# Editing an antibody Fv against a bacterial toxin

The starting design is an antibody Fv that lies across a strand and a helix of a bacterial toxin.

Toxin sequence: MIDLAKITGFDWDDGNARKNDKHDVSTAEAEQIFFNDPLLLLADGKHSQGESRFHALGKTDEGRTLHITFTLRKAGEKIRVISARDMHRKERKIYEQTT

Starting Fv: VH: EVQLVQSGAEVKKPGESLKISCKGSGYTAIFELDGWVRQMPGKGLEWMGIIYTLVNNRRYSPSFQGQVTISADKSISTAYLQWSSLKASDTAMYYCARTVIEDDTFELKEYWGQGTLVTVSS VL: QSVLTQPPSVSGAPGQRVTISCTGSSSNIGAKKKIHWYQQLPGTAPKLLIYGNNDRHSGVPDRFSGSKSGTSASLAITGLQSEDEADYYCQSQDNRLSPAVFGGGTKLTVL

The predicted pose of the binder on its target:
């Protein structure tokens, strides 16, 4: 399970930072959603091949609604963002109804 | 077929402990929120609390904070409600309700168990 | 006394329209909180009818609809049928009391 109190930072390198630039989501924007309310966390329904993956629906400081795919590294203490993009319409509906 | 199956009816005495269960089957979910609702005989519904299993976070109604414990075991799709010391005023029907976002449809669904009748009397 | 106030009972004849009110306050309905509606048939568990003010849960006929205005919400049932005889509950968050609260319930009698 995810323990947000255990998180000390984010795990960025050139590989994942460049991928998020393609969707016009900065590393700062991707990090912000984990510190803003509301935050909706989802399990990956198709079990990850060897590494657990999670999804987050949340807002940046400016109110941009993002979908983040991520995993945990360093014994669950670091968030590694796999992809970051704007929420699709169906995701926004769930986010607004659940939170 | 999706089912939430609750443990059977209980007849207990004041001061005894009790743990009742709610087991789900027939779905694959990416989000689960397990809630408990009390209905005293002839009365309305009372929200007791919820557990967000993915983050292991619990929230209780003020009326039930410190009176019961809500827990879950995700590996067997089961939520629990437990008392350390039952009172006669705990006599009621107890329902579990599970809100999910299903993997294949990305739809919000809510399922309810059949209820567990708990009778506490001398 | 429930934070969300519902009439204790309403009645209607088959084919008619009835409404069930849910009156809250500035700490719940008036604070832009979502309203949900539940149906409880006699001797059965409750089931979700309407969520997020006006979205029908899977399998709920479109003769059930929800609305919200100000500090109040309403469930409308058109084309009333005998199987609609049940207890109905509204539910919302409340900023001061609880992450969720139910209304006191309304018994619908079909004449």
């Amino acid at each position: 399970m995810i323990d947000l109190a255990k998180i000390t930072g984010f795990d960025w390198d050139d590989g994942n930072a460049r991928k998020n630039d393609k969707h016009d989501v900065s590393t700062a924007e991707a990090e912000q959603i984990f510190f803003n309310d509301p935050l909706l966390l989802l399990a990956d329904g198709k079990h990850s091949q060897g590494e657990s993956r999670f999804h987050a629906l949340g807002k940046t400081d400016e109110g941009r609604t993002l979908h983040i795919t991520f995993t945990l590294r360093k014994a669950g203490e670091k968030i590694r963002v796999i992809s970051a993009r704007d929420m699709h319409r169906k995701e926004r509906k769930i986010y607004e109804q659940t939170t | 077929e999706v089912q939430l199956v609750q443990s059977g009816a209980e007849v207990k005495k004041p001061g005894e402990s009790l743990k009742i269960s709610c087991k789900g089957s027939g779905y694959t979910a990416i989000f689960e929120l397990d809630g408990w609702v009390r209905q005293m005989p002839g009365k309305g519904l009372e929200w007791m609390g919820i557990i967000y299993t993915l983050v292991n976070n619990r929230r209780y109604s003020p009326s039930f904070q410190g009176q019961v414990t809500i827990s879950a075991d995700k590996s067997i799709s089961t939520a629990y409600l437990q008392w350390s010391s039952l009172k006669a005023s705990d006599t009621a029907m107890y329902y579990c309700a599970r809100t999910v976002i299903e993997d294949d449809t990305f739809e919000l669904k809510e399922y309810w168990g059949q209820g567990t009748l708990v009778t506490v009397s001398s | 006394q429930s934070v969300l106030t519902q009439p204790p009972s309403v009645s209607g004849a088959p084919g008619q329209r009835v409404t069930i009110s849910c009156t809250g306050s500035s700490s719940n309905i008036g604070a832009k909180k979502k309203i949900h509606w539940y149906q409880q048939l006699p001797g059965t568990a409750p089931k979700l009818l309407i969520y997020g003010n006006n979205d029908r849960h899977s399998g709920v006929p479109d003769r059930f609809s929800g609305s919200k205005s100000g500090t109040s919400a309403s469930l409308a049932i058109t084309g009333l049928q005998s199987e609609d005889e049940a207890d109905y509950y509204c539910q919302s968050q409340d900023n001061r009391l609880s992450p969720a609260v139910f209304g006191g319930g309304t018994k619908l009698t079909v004449l």

VH Ile30, Phe31 and Leu54 cover the toxin's Leu40–Ala43 strand, VH Phe106 reaches from there to the helix around Ile94, and VL meets that helix at Gln97. Numbering is sequential along each chain, and antibody residues are labelled VH or VL. All structures and effects here come from computation, not experiment.

## 1. VH L54W

VH L54W is expected to reduce affinity sharply. This CDR-H2 leucine nestles among toxin Ile2, Leu41, Leu42, Ala43 and Phe54, and its backbone hydrogen-bonds to that of Ile2. With tryptophan, no reliable binding arrangement emerges, probably because the double ring fits the site poorly.

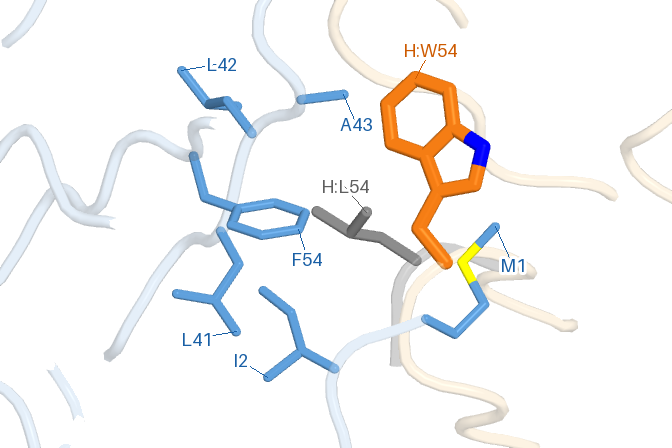
VH L54W overlaid on the earlier pose, with the old side chain gray, the new one orange, and toxin residues including Ile2, Leu41 and Phe54 blue. The close-ups each come from a single predicted structure, whose polar contacts are dashed; some don't hold up in repeat predictions, and the text doesn't count them.

## 2. VL S98G

In CDR-L3, VL S98G is expected to hurt badly. The serine has no consistent contact with the toxin, yet the glycine design cannot be placed with confidence. Contacts do not explain this, though added loop flexibility might.

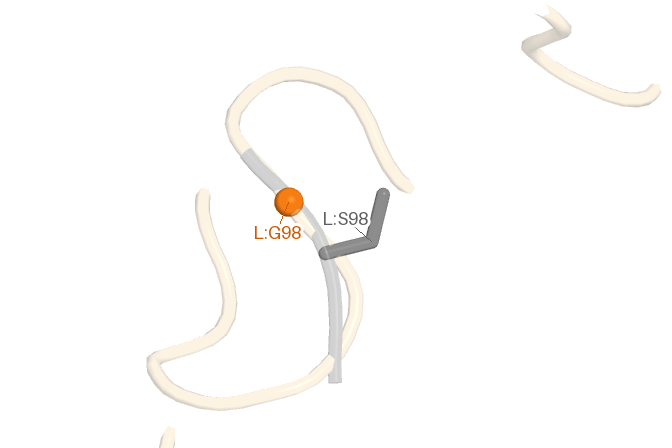
VL S98G overlaid on the earlier pose, with no toxin residue near enough to draw.

## 3. VH F31N

A large drop in affinity is expected from VH F31N in CDR-H1. Phenylalanine rests against toxin Leu40, Leu42 and Thr98, whereas asparagine leaves the binding mode uncertain. A small polar amide is presumably poor cover for the leucines.

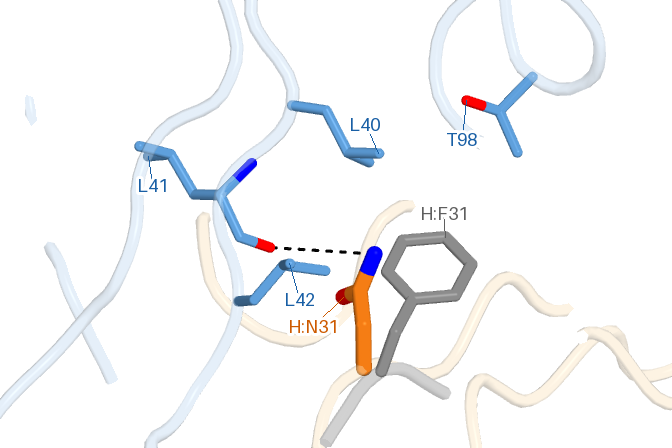
VH F31N beside toxin Leu40, Leu41, Leu42 and Thr98.

## 4. VH F31L and VH L54F

Together, VH F31L and L54F are expected to reduce affinity greatly. Both original residues touch the toxin's leucine-rich strand, and swapping them yields no dependable complex. Hydrophobicity alone seems insufficient, although neither edit can be blamed individually.

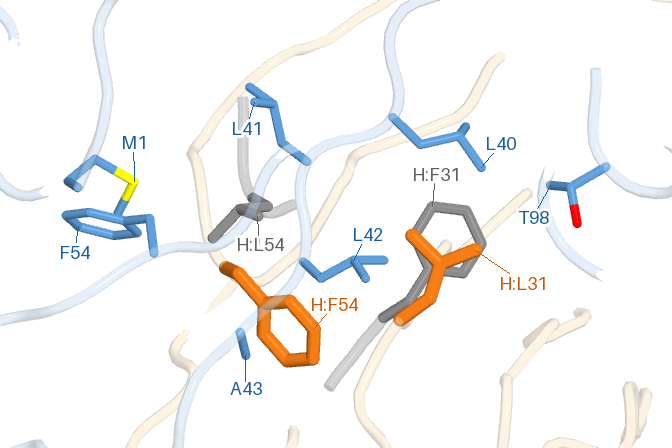
VH F31L and L54F with toxin residues including Leu40, Leu42 and Phe54.

## 5. VH F31W and VH L108N

Pairing VH F31W with L108N is expected to leave affinity about the same. Tryptophan keeps the contacts with toxin Leu40, Leu42 and Thr98. In CDR-H3, the leucine only grazes toxin Ile94 and Thr98, while asparagine lies against the former and hydrogen-bonds to the latter. Elsewhere, VH Val55 reaches toxin Leu4 and VL Lys34 bonds to the toxin's Thr99 backbone. These additions bring no net gain, so the starting design remains the current lead.

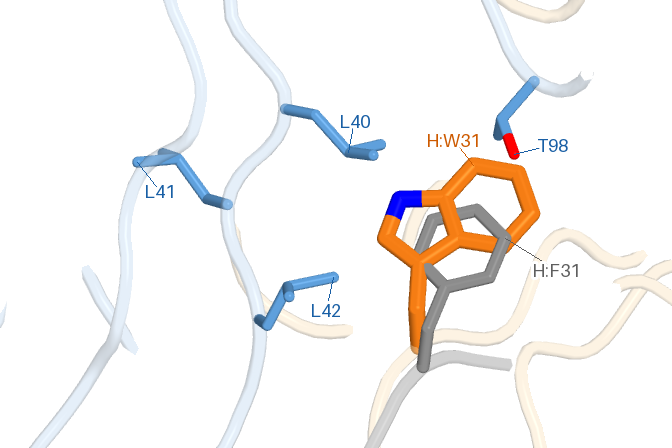
VH F31W near toxin Leu40, Leu41, Leu42 and Thr98.

## 6. VH F31Y and VL G52S

VH F31Y with VL G52S is expected to enhance affinity, and this design becomes the current lead. Tyrosine keeps an aromatic ring against toxin Leu40, Leu42 and Thr98. In CDR-L2, where glycine has no lasting contact, serine touches toxin Gln97 and hydrogen-bonds to its backbone. That bond may contribute, but neither edit is tested alone.

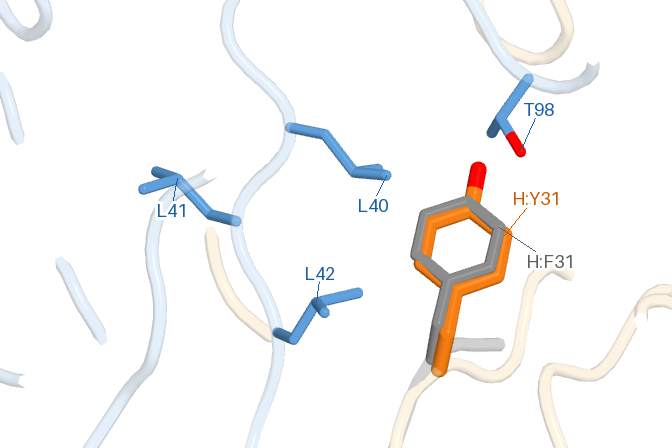
VH F31Y with toxin Leu40, Leu41, Leu42 and Thr98.

## 7. VH Y52R

The CDR-H2 edit VH Y52R is expected to hurt. Tyrosine hydrogen-bonds to the backbone of toxin Leu41, while arginine merely brushes Leu39. The bond from VL Asp55 to toxin Gln97 also disappears. A flexible, charged side chain seems a poor substitute beside this hydrophobic strand.

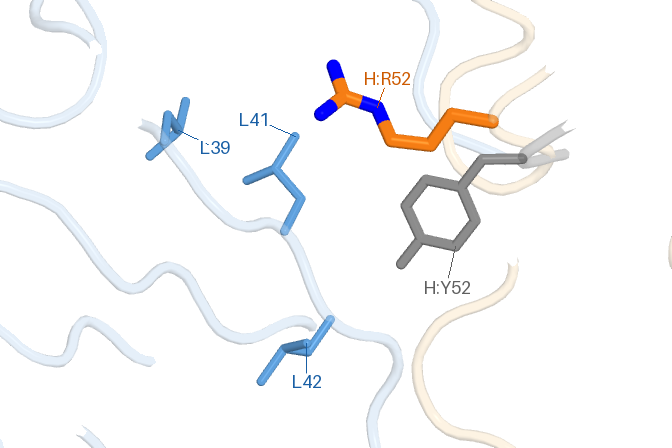
VH Y52R beside toxin Leu39, Leu41 and Leu42.

## 8. VH I30T

The CDR-H1 edit VH I30T is expected to help, and it joins the current lead. Isoleucine touches toxin Ala43 and pairs with it backbone to backbone. Threonine keeps the pairing, rests on toxin Leu42 and adds a hydrogen bond to the Ala43 backbone, while VH Leu54 regains contact with Ala43. The likely advantage is a branched side chain whose hydroxyl can satisfy the strand's backbone.

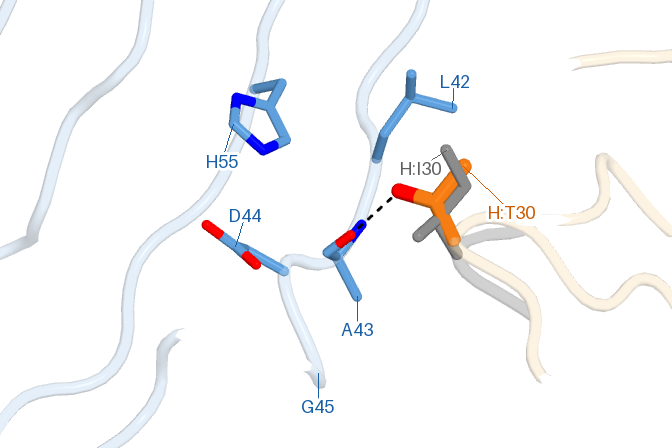
VH I30T with toxin residues including Leu42, Ala43 and Asp44.

## 9. VH F106H and VH L108K

Combining VH F106H and L108K in CDR-H3 is expected to reduce affinity severely. The phenylalanine sits among toxin Leu42, Lys90, Glu91 and Ile94, while the leucine skims Ile94, Gln97 and Thr98. The edited Fv has no convincing placement. Extra polarity near hydrophobic surface is a plausible cause, but the edits cannot be separated.

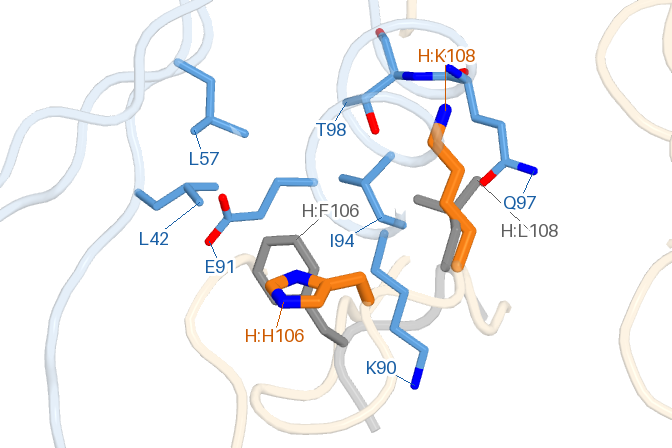
VH F106H and L108K overlaid on the earlier pose, near toxin Leu42, Lys90, Ile94 and Thr98.

## 10. VH D103E

Little change in affinity is expected from VH D103E, so the current lead stands. This CDR-H3 aspartate leans on toxin Lys46. Glutamate touches Gly45 and hydrogen-bonds to the backbones of Gly45 and Lys46, but also approaches the toxin's negatively charged Asp44. Repulsion may cancel the benefit of the new bonds.

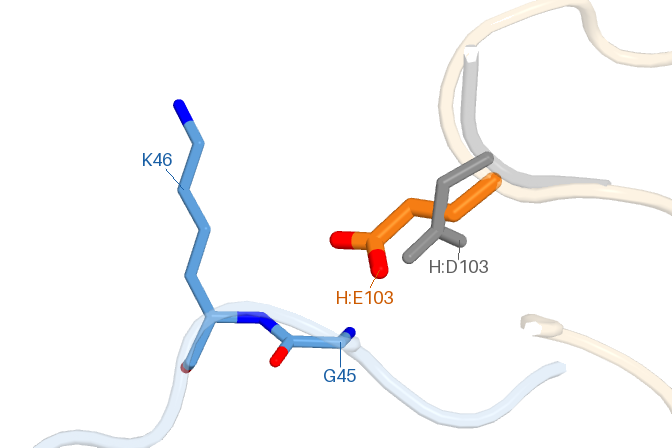
VH D103E next to toxin Gly45 and Lys46.

## 11. VH V55T

VH V55T is expected to reduce affinity. In the current lead, this CDR-H2 valine contacts toxin Leu41, whereas threonine contacts Ile2. The side chains are similar in shape, so the cost may come from putting a hydroxyl in nonpolar surroundings.

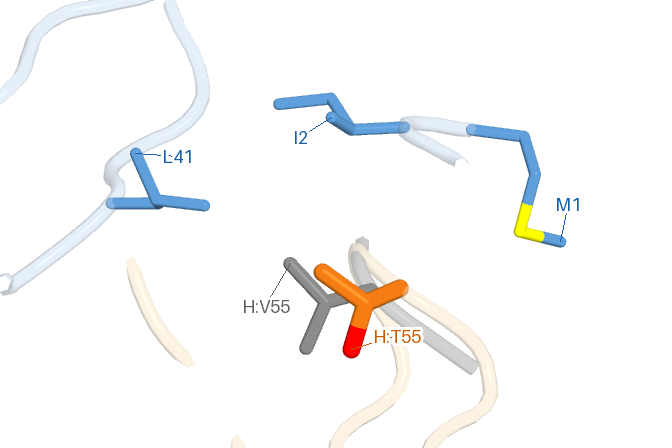
VH V55T near toxin Met1, Ile2 and Leu41.

## 12. VH L54V and VL S52Y

Making VH L54V alongside VL S52Y is expected to hurt greatly. The leucine fills the site around toxin Ile2, Leu41 and Phe54, while the serine by now has only glancing contact with Gln97. No trustworthy complex emerges afterward. Valine may be too short, tyrosine too bulky, or both.

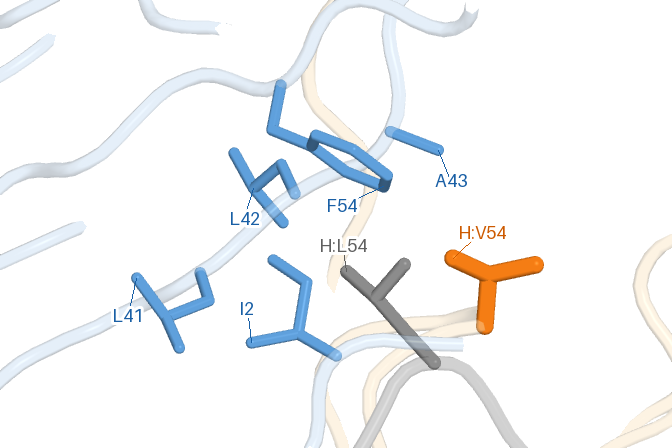
VH L54V among toxin Ile2, Leu41, Leu42, Ala43 and Phe54.

## 13. VH N56W and VL D94T

Lower affinity is expected when VH N56W accompanies VL D94T. The CDR-H2 asparagine lies against toxin Met1, but tryptophan only skims Met1 and Ile2. The CDR-L3 position grazes toxin Thr99 both before and after. Lost packing at Met1 could matter, though an effect of removing the VL charge cannot be excluded.

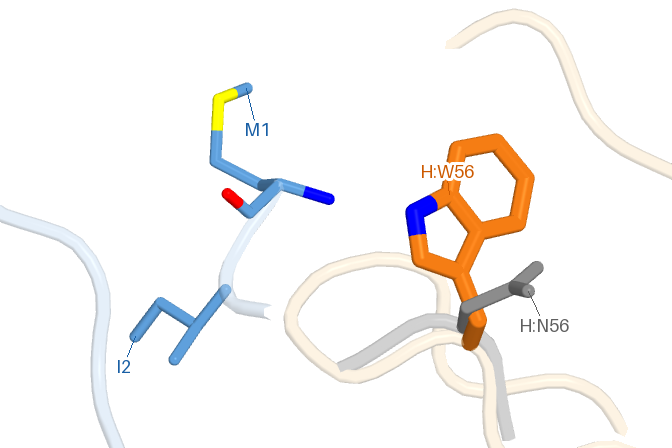
VH N56W beside toxin Met1 and Ile2.

## 14. VL Y51K

The framework edit VL Y51K is expected to hurt. Tyrosine both rests against toxin Gln97 and hydrogen-bonds to it, while lysine hardly reaches it. VL Lys34 also loses its bond to the toxin's Thr99 backbone. The rigid ring and its hydroxyl probably help seat VL at the end of the helix.

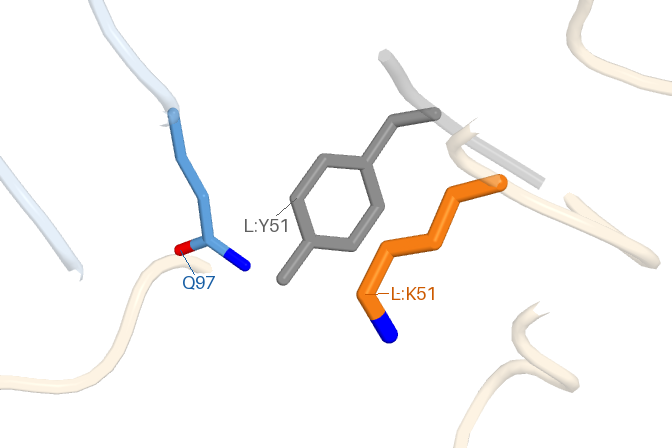
VL Y51K with toxin Gln97.

## 15. VH D103Y and VL K34H

VH D103Y plus VL K34H is expected to reduce affinity steeply. Beforehand, the aspartate touches toxin Lys46, and the CDR-L1 lysine hydrogen-bonds to the backbones of toxin Glu96 and Thr99. Afterward, the binding geometry is unresolved. Histidine may lack the reach for those bonds, but the bulky tyrosine could also be responsible.

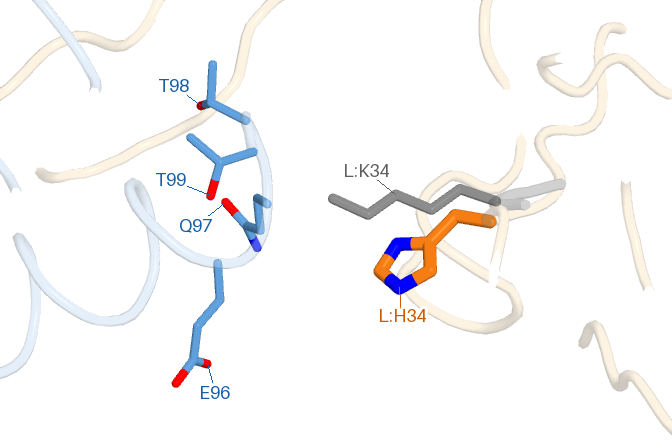
VL K34H overlaid on the earlier pose, beside toxin Glu96 through Thr99.

## 16. VH D103T

VH D103T is expected to make no appreciable difference and is not carried forward. Threonine gives up aspartate's contact with toxin Lys46 and finds no regular partner, suggesting that neither that contact nor the negative charge contributes much.

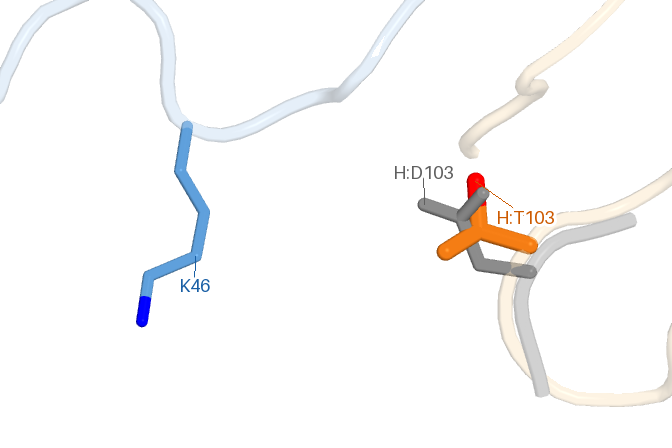
VH D103T near toxin Lys46.

## 17. VH L54N

A major loss of affinity is expected with VH L54N. Leucine fits among toxin Ile2, Leu41, Leu42, Ala43 and Phe54, but the asparagine design cannot be positioned reliably. Since the two are similar in size, this suggests that the site needs nonpolar character as well as fit.

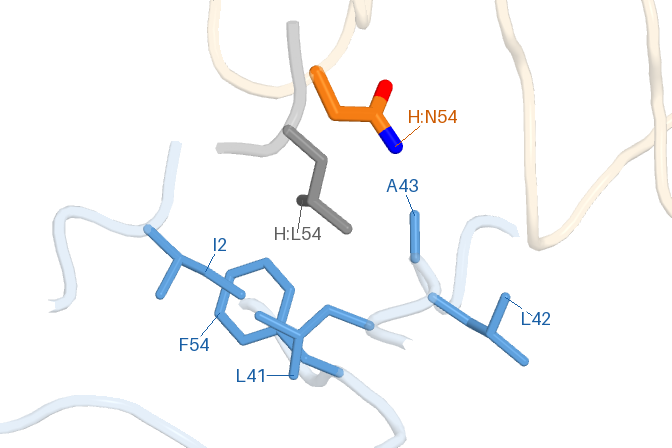
VH L54N overlaid on the earlier pose, among toxin residues including Ile2, Leu41 and Phe54.

## 18. VH F106V

VH F106V is expected to hurt severely. Phenylalanine bridges toxin Leu42 on the strand and Lys90, Glu91 and Ile94 on the helix. With valine, no clear binding mode remains, probably because it cannot supply the same broad nonpolar surface.

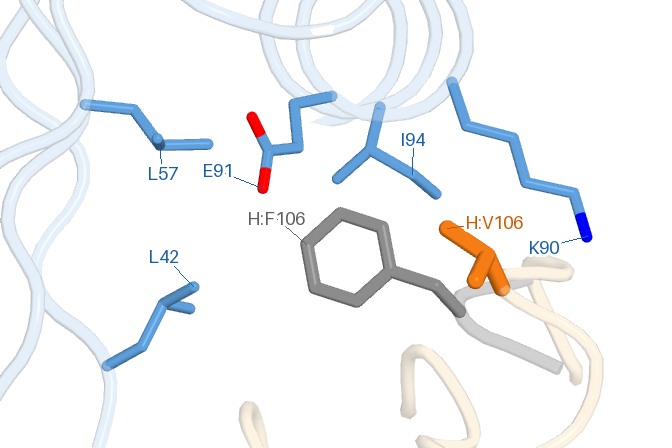
VH F106V with toxin Leu42, Leu57, Lys90, Glu91 and Ile94.

## The resulting design and what this toxin wants

The best design is design 8, carrying VH I30T, VH F31Y and VL G52S. Together they are expected to enhance affinity greatly over the start, and the modelled interface is moderately confident.

Final Fv: VH: EVQLVQSGAEVKKPGESLKISCKGSGYTATYELDGWVRQMPGKGLEWMGIIYTLVNNRRYSPSFQGQVTISADKSISTAYLQWSSLKASDTAMYYCARTVIEDDTFELKEYWGQGTLVTVSS VL: QSVLTQPPSVSGAPGQRVTISCTGSSSNIGAKKKIHWYQQLPGTAPKLLIYSNNDRHSGVPDRFSGSKSGTSASLAITGLQSEDEADYYCQSQDNRLSPAVFGGGTKLTVL

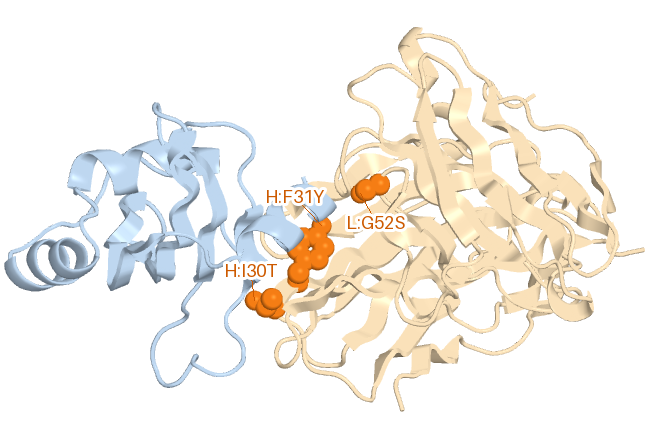
The final complex, with the toxin pale blue, the Fv pale orange, and side chains that differ from the start as orange spheres.

The predictions favor well-fitted hydrophobic cover for the toxin's Leu40–Ala43 strand and neighboring helix. That means leucine at VH 54, phenylalanine at VH 106, valine at VH 55 and an aromatic ring at VH 31, where the best design has tyrosine.

Around this core, they favor hydrogen-bonding side chains: VH Thr30 and Tyr52 for the strand's backbone, and VL Tyr51 for toxin Gln97. VL Lys34 and Ser52 may be worth keeping, though the evidence comes only from paired edits. VH 103 accepts glutamate or threonine without gain.

They argue against resizing VH Leu54, shrinking VH Phe106, putting small polar residues at VH 31, 54 or 55, replacing VH Tyr52 or VL Tyr51 with long positive side chains, and introducing glycine at VL 98.